A glycine, set where a strand turns into a helix, is the most distinctive residue of this site on bacterial ferrous iron transport protein A. Around it lie hydrophobic strand residues and helices bearing both leucines and arginines. The binder is a 126-residue nanobody, and both chains are numbered sequentially, with no antibody scheme.

Target sequence: MTLDKAKRGQLIEILNIPDSSIRAQAIRLGICEGARLICAEKLPAGPIVLQNKMQEVAIGRRLAETIEVKAV

Starting nanobody: QVQLVESGGGPVEAGGSLRLSCAASGRTSSTYDLAWFRQAPGKEREFLSVLYWSADITSIADSVKGRFTMSRDPAKITVYLQMNGLKPEDTAVYYCAAWPSDSSGIVNDPKDYDDWGQGTQVTVSS

Modelled complex:
Amino acid sequence: MTLDKAKRGQLIEILNIPDSSIRAQAIRLGICEGARLICAEKLPAGPIVLQNKMQEVAIGRRLAETIEVKAV
Amino acid sequence: QVQLVESGGGPVEAGGSLRLSCAASGRTSSTYDLAWFRQAPGKEREFLSVLYWSADITSIADSVKGRFTMSRDPAKITVYLQMNGLKPEDTAVYYCAAWPSDSSGIVNDPKDYDDWGQGTQVTVSS
């Protein structure tokens, strides 16, 4: 599924970030393929908020539509 | 187009408090998510906080969590940054920025913002 389909409170694993520049940007923020994160918030028509032990990162909805994830 | 005006900066002693304001106005929709960044001399802009306007939910960067809080005036398109326990390391220009409703980037990355205020200087003396 794509990240925009994740539900609040769901633990997800990042499978693929297709754009290489976005992948590099995301890595600096702790988001990489294989990372496990909780969907901390899902704002109506807005960003998807992801959380791990170290930080919280918000992904714009249109970008989230391109990121492949799976439920853990 | 959105116009952003920061205010409330100035000199303050270490351990002190300041409250910054950011007023948003313009001819476009009034529904923007509003963020605070800061830029210390010689450094890149640092994400501090964002208020997701429609949900009234805030997110605060770990580096300032517990000292800084963000809030809004629901009667206006205005957000506040309450800064407590200020340190000399907090000396910076503080910027308000608007997150576009079409949401194509990463909220924590200043490169993904097009609409910025002019900034307000905060100087914390030791």

All the structures and binding outcomes here are computed, and none is measured. Each round mutates the parent, meaning the best design so far. The starting nanobody has no well-defined placement on the target.

Should aspartate replace Ser103, isoleucine Gly105 and serine Asn108, all in the nanobody's CDR3, the target is predicted to be held more weakly. Neither version docks convincingly, so contacts cannot explain the loss, and the parent stays.

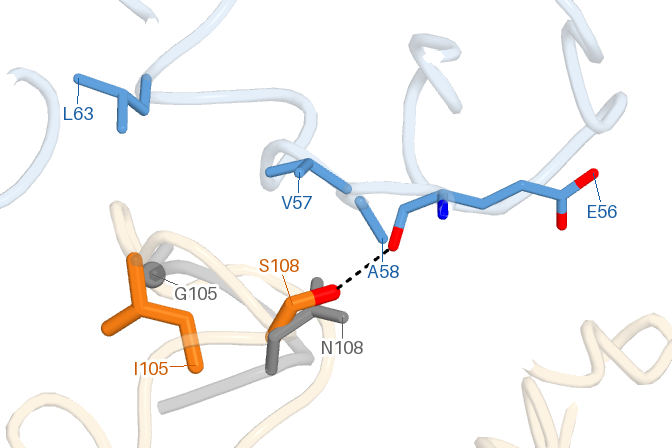
Isoleucine in place of Gly105 and serine in place of Asn108 near target Glu56, Val57, Ala58 and Leu63, with old side chains gray, new ones orange and target residues blue. Only one of the repeated predictions is pictured each time, with dashes for its possible hydrogen bonds; the text follows the consensus of the predictions, so the two can differ.

Versus the parent, a variant with threonine in place of Ser103 is predicted to bind about equally well. It keeps the hydroxyl and adds a methyl, but the placement remains uncertain and the mutation is not kept.

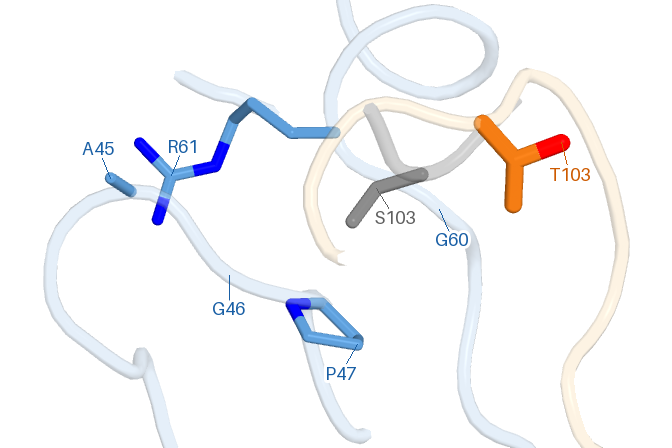
Threonine in place of Ser103, with target Ala45, Gly46, Pro47, Gly60 and Arg61.

Leucine in place of Ser59 in CDR2, with valine for Trp99 and leucine for Asp102 in CDR3, looks like a step backward in the model. These aliphatic side chains bring no settled interface to interpret, and all are dropped.

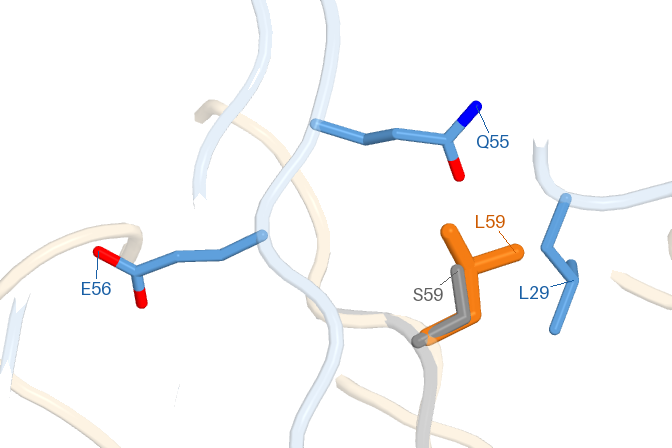
Leucine in place of Ser59 near target Leu29, Gln55 and Glu56, with the old binder laid onto the new pose.

For alanine in place of Ser59 and valine in place of Ser104, the computed outcome is looser binding. Both remove a hydroxyl, though without a reliable complex I cannot say whether that matters. The starting design remains the parent.

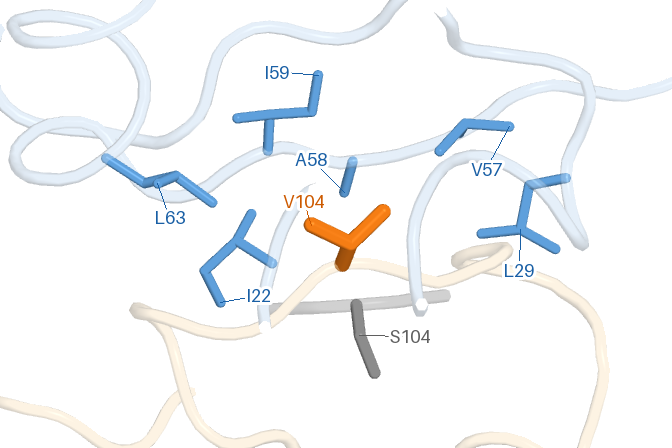
Valine in place of Ser104 near target Ile22, Leu29, Val57, Ala58, Ile59 and Leu63, with the old binder laid onto the new pose.

Should glutamine be adopted in place of Asn108, the target is expected to be held more tightly. The nanobody now takes up a defined position, with Gln108 lying against target Val57 and hydrogen bonding to the backbone of Ala58. The extra methylene plausibly lets the amide reach that strand while adding a little nonpolar contact. This variant becomes the parent.

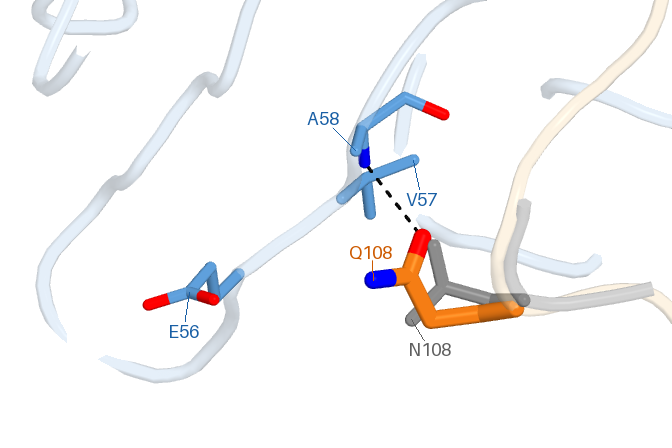
Glutamine in place of Asn108, with target Glu56, Val57 and Ala58.

Compared with that parent, isoleucine in place of Asp109 in CDR3 gives a far weaker predicted binder. The aspartate rests against target Gln25 and hydrogen bonds to it, whereas the mutant loses its defined placement altogether. A branched hydrocarbon cannot make that bond, which may explain the collapse. The aspartate stays.

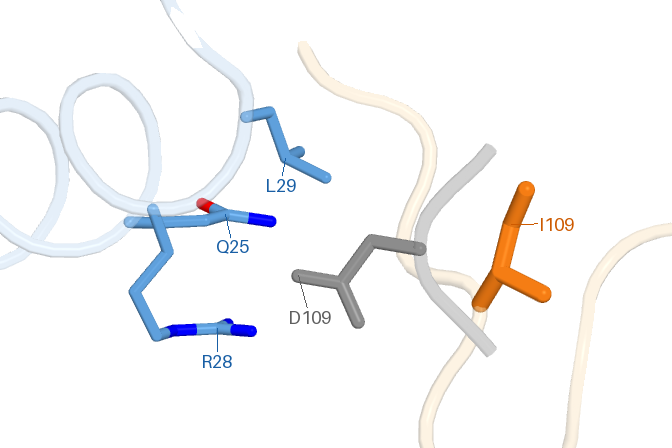
Isoleucine in place of Asp109 near target Gln25, Arg28 and Leu29, with the variant laid onto the earlier pose.

Tyrosine in place of Ser104 looks like an improvement in the prediction. The serine only grazes target Arg62 and Leu63, but the tyrosine lies against both, reaches Ile22 and hydrogen bonds to Asp19. A ring with a polar tip seems well suited to a nonpolar patch edged by a carboxylate. Although nanobody Ile106 gives up its contact with Leu63, Tyr104 is carried forward.

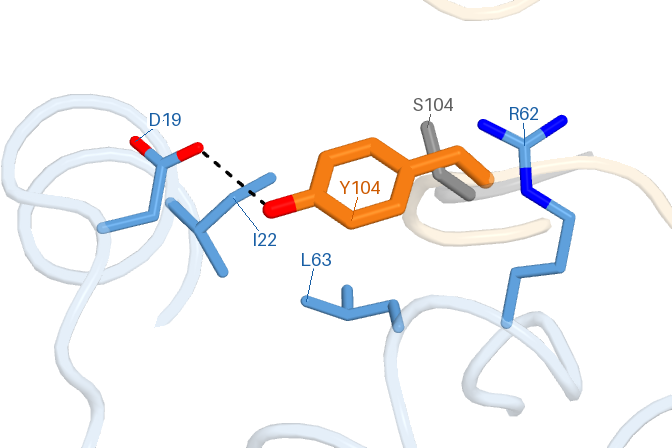
Tyrosine in place of Ser104, with target Asp19, Ile22, Arg62 and Leu63.

With leucine in place of Ile57 in CDR2 and serine in place of Asp109, modelled binding is far tighter. Leu57 merely brushes target Glu41 and Leu43, where the isoleucine sat against Glu41. Asp109, which in this parent forms a salt bridge with target Arg28, gives way to a serine hydrogen bonded to Gln25.

Elsewhere, nanobody Ser103 gains a main-chain hydrogen bond with target Arg61, and Gln108 meets Leu29. Better seating of CDR3 may outweigh the lost salt bridge, but neither mutation can be credited alone. Both enter the parent.

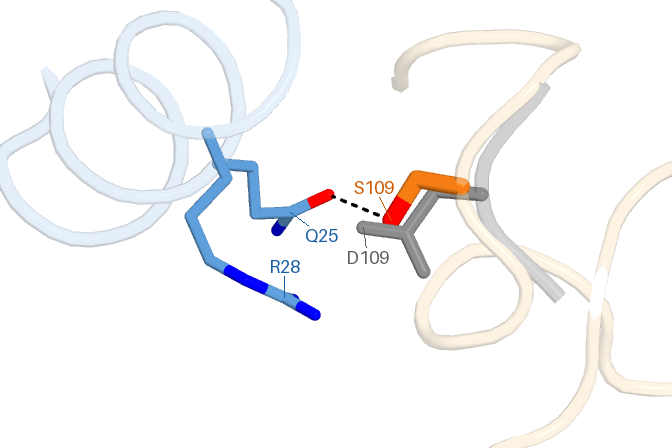
Serine in place of Asp109, with target Gln25 and Arg28.

Should phenylalanine replace Tyr52 in CDR2 and glycine replace Asp112 in CDR3, the predicted hold on the target is about the same. Either ring covers target Leu43 and Pro47, suggesting that the hydroxyl matters little. Gly112 forfeits the aspartate's hydrogen bond to Gln25, and Ser103 loses its bond to Arg61, while Tyr104 closes up against Asp19. The parent is unchanged.

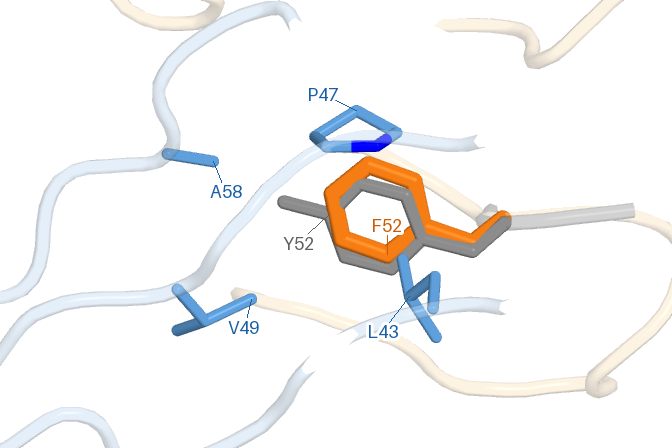
Phenylalanine in place of Tyr52, with target Leu43, Pro47, Val49 and Ala58.

Against the parent, glycine in place of Ser103 plus tryptophan in place of Ser109 probably makes the weaker binder, by the model's estimate. Gly103 keeps the main-chain bond to target Arg61 and adds another to Arg62. Trp109 spreads over Gln25, Ala26 and Leu29 but loses the serine's hydrogen bond.

Despite some gains elsewhere, nanobody Ile106 loses Gln25 and Ala26, and Gln108 loses Leu29. The indole may simply be taking surface its neighbours already use, although the paired mutations leave the cause open. Neither is kept.

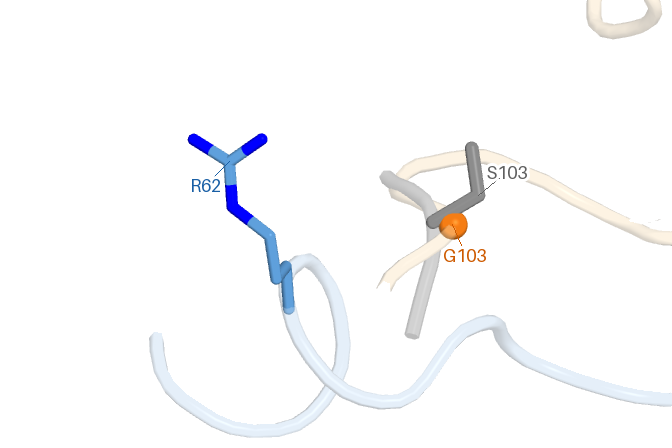
Glycine in place of Ser103, with target Arg62.

Serine in place of Tyr52 together with tyrosine in place of Ser109 looks like a large step backward in predicted binding. No dependable docking survives. The pair removes the ring covering target Leu43 and Pro47 and puts bulk where a small residue bonds to Gln25. Either could be responsible, and both are discarded.

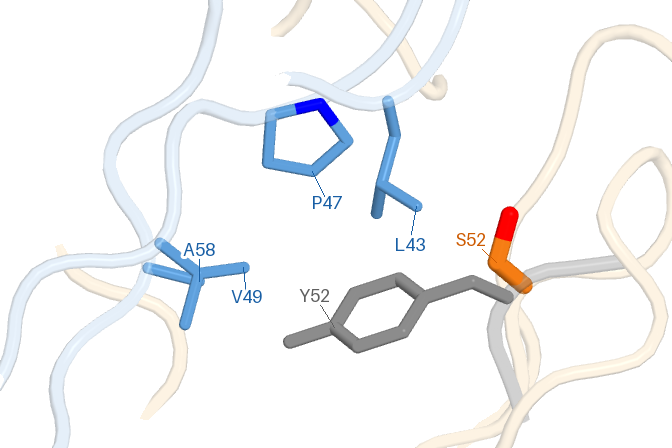
Serine in place of Tyr52 near target Leu43, Pro47, Val49 and Ala58, with the variant laid onto the earlier pose.

For alanine in place of Pro110 in CDR3, computed binding is on par with the parent. Neither residue touches the target consistently, and the loop appears not to need the proline's rigidity. The parent stands.

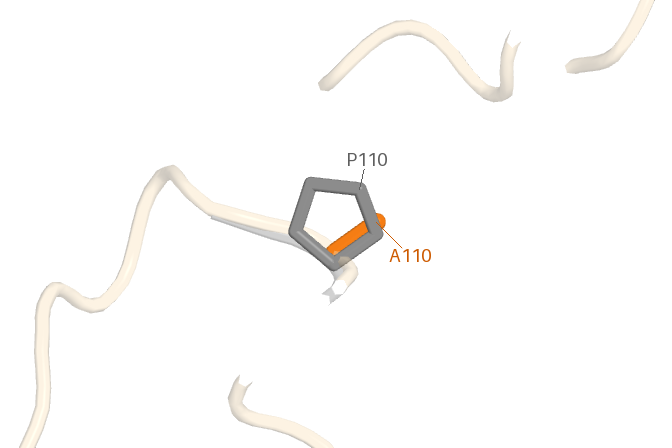
Alanine in place of Pro110, with no target residue close enough to draw.

Should leucine take the place of Val107 in CDR3, the target is predicted to be held more weakly. Both residues contact target Pro47 and Ala58 and pair with the Ala58 backbone. Nanobody Tyr52 and Leu57 gain contacts, but Ser103 loses its main-chain bond to Arg61. Perhaps the longer side chain shifts the loop, where the β-branched valine favors an extended backbone. Valine stays.

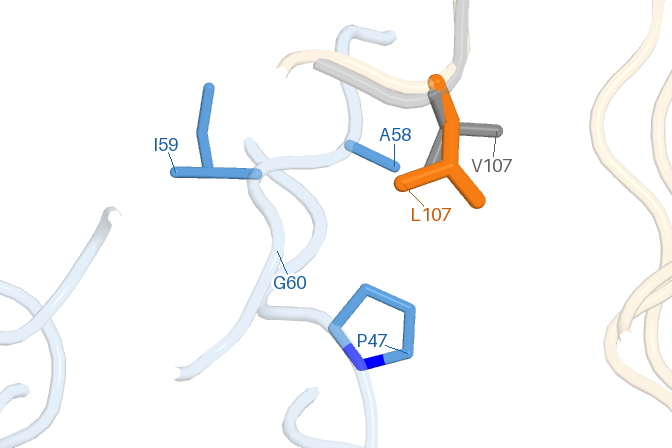
Leucine in place of Val107, with target Pro47, Ala58, Ile59 and Gly60.

Versus the parent, the variant with aspartate in place of Ser54 in CDR2, phenylalanine for Trp99 and alanine for Pro110 is predicted to be much the stronger binder. Ser54 only skims target Pro44, and neither Asp54 nor Ala110 makes a lasting contact. Phe99 settles against Gly60, where the tryptophan only grazed Gly60 and Pro47.

Nanobody Ser103 also gains contact with Gly60 and a main-chain bond to Leu63, while Ile106 loses Gln25. The smaller ring may let CDR3 sit closer, and Ala110 alone changed little, but neither Phe99 nor Asp54 is tested separately. All three go into the parent.

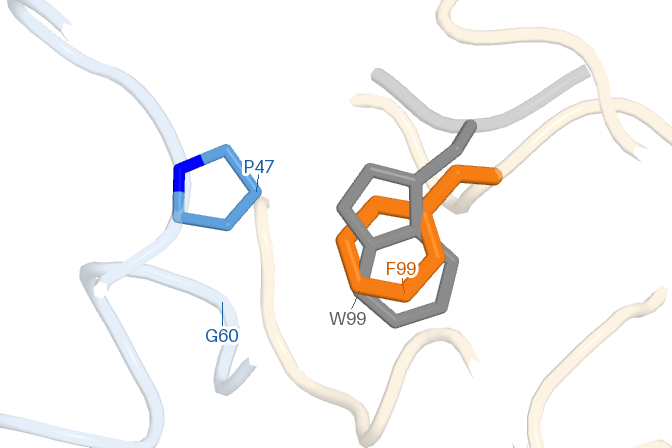
Phenylalanine in place of Trp99, with target Pro47 and Gly60.

Aspartate in place of Ser103, now on its own, looks like a setback in the model. The serine nestles against target Gly60, Arg61 and Arg62 and makes main-chain hydrogen bonds with Arg61, Arg62 and Leu63. The aspartate loses those bonds and hardly reaches these residues, though CDR2 gains some contacts. The arginines might seem to invite an acid, but close backbone fit appears to matter more. Serine is retained.

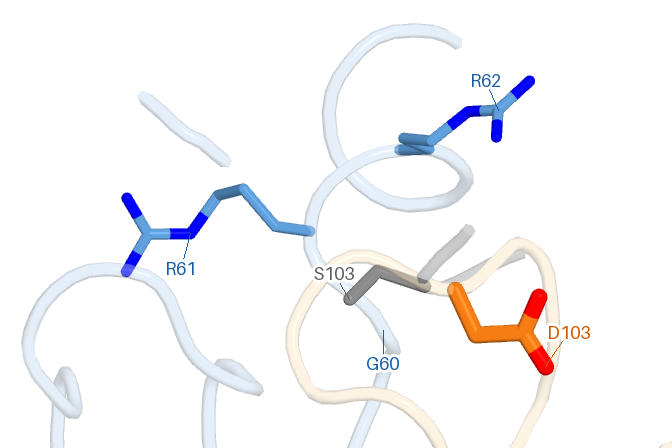
Aspartate in place of Ser103, with target Gly60, Arg61 and Arg62.

With serine back in place of Tyr104, predicted binding is far looser. The hydrogen bond to target Asp19 disappears, and contact with Ile22, Arg62 and Leu63 becomes marginal. Neighbouring Ser103 also loses Gly60 and its bonds to Arg61 and Leu63, so the tyrosine probably braces this whole stretch. Added CDR2 contacts do not compensate, and Tyr104 stays.

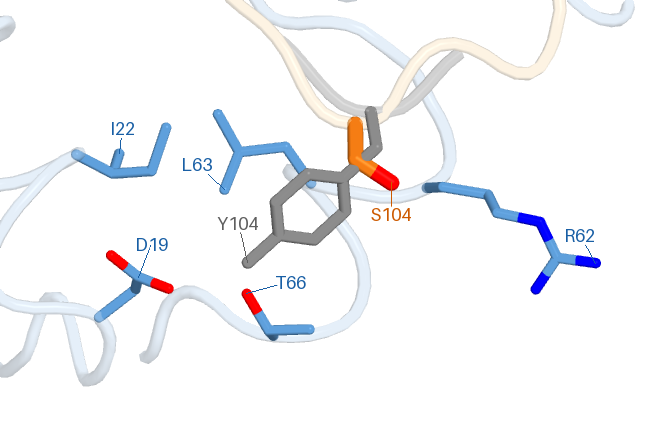
Serine in place of Tyr104, with target Asp19, Ile22, Arg62, Leu63 and Thr66.

Should glycine alone replace Ser103, the target is expected to be held more weakly. Main-chain bonds to target Arg61 and Arg62 persist, but the bond to Leu63 and the snug contact with Gly60, Arg61 and Arg62 go. Tyr52 and Ile106 pick up contacts, yet the missing side chain and freer backbone apparently cost more. The parent is kept.

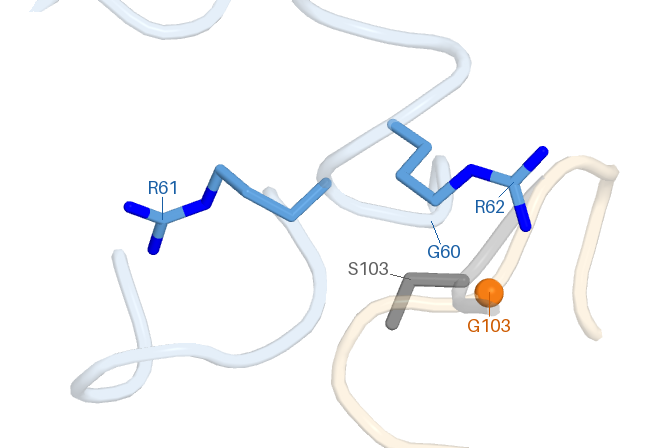
Glycine in place of Ser103, with target Gly60, Arg61 and Arg62.

The best design overall is therefore the parent carrying Asp54, Leu57, Phe99, Tyr104, Gln108, Ser109 and Ala110. It has a well-defined modelled interface and is predicted to bind far better than the start.

Final nanobody: QVQLVESGGGPVEAGGSLRLSCAASGRTSSTYDLAWFRQAPGKEREFLSVLYWDADLTSIADSVKGRFTMSRDPAKITVYLQMNGLKPEDTAVYYCAAFPSDSYGIVQSAKDYDDWGQGTQVTVSS

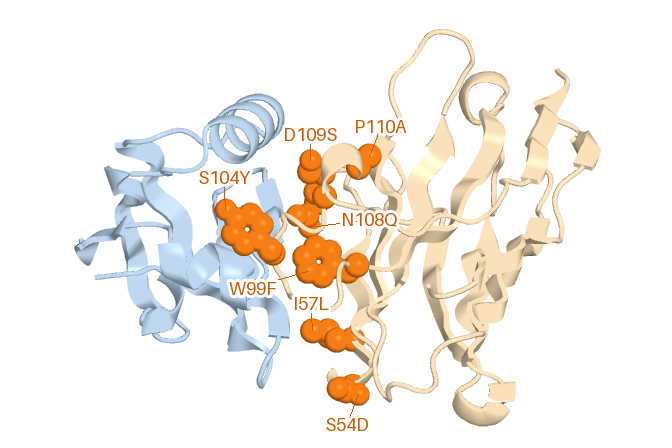
The whole final complex, with the target pale blue, the nanobody pale orange and side chains that differ from the start as orange spheres.

For this target, the predictions favor a CDR3 that follows the backbone from Ala58 to Leu63, with main-chain bonds from nanobody Ser103, Gly105 and Val107. Position 103 does best with serine, while threonine looks neutral only in an unsettled complex. Position 104 wants tyrosine, covering target Ile22, Arg62 and Leu63 and reaching Asp19. Ile106 supplies hydrophobic contact with Ala26, Leu29 and Ile59, position 107 prefers valine, and 108 prefers glutamine bonded to the Ala58 backbone.

Around that core, the models favor a small polar residue at 109 facing target Gln25, an aromatic ring at 52 over Leu43 and Pro47, and phenylalanine at 99 against Gly60, though this evidence comes largely from combined mutations. Nanobody Ser59 and Asp112 add hydrogen bonds to Glu56 and Gln25, while Lys111 sits near the like-charged Arg28, an untested liability.

The predictions argue against aspartate or glycine at 103, serine at 104, leucine at 107 and bulky hydrophobic residues at 109. Extra contacts elsewhere do not appear to make up for disturbing the fit of CDR3 around the target's Gly60.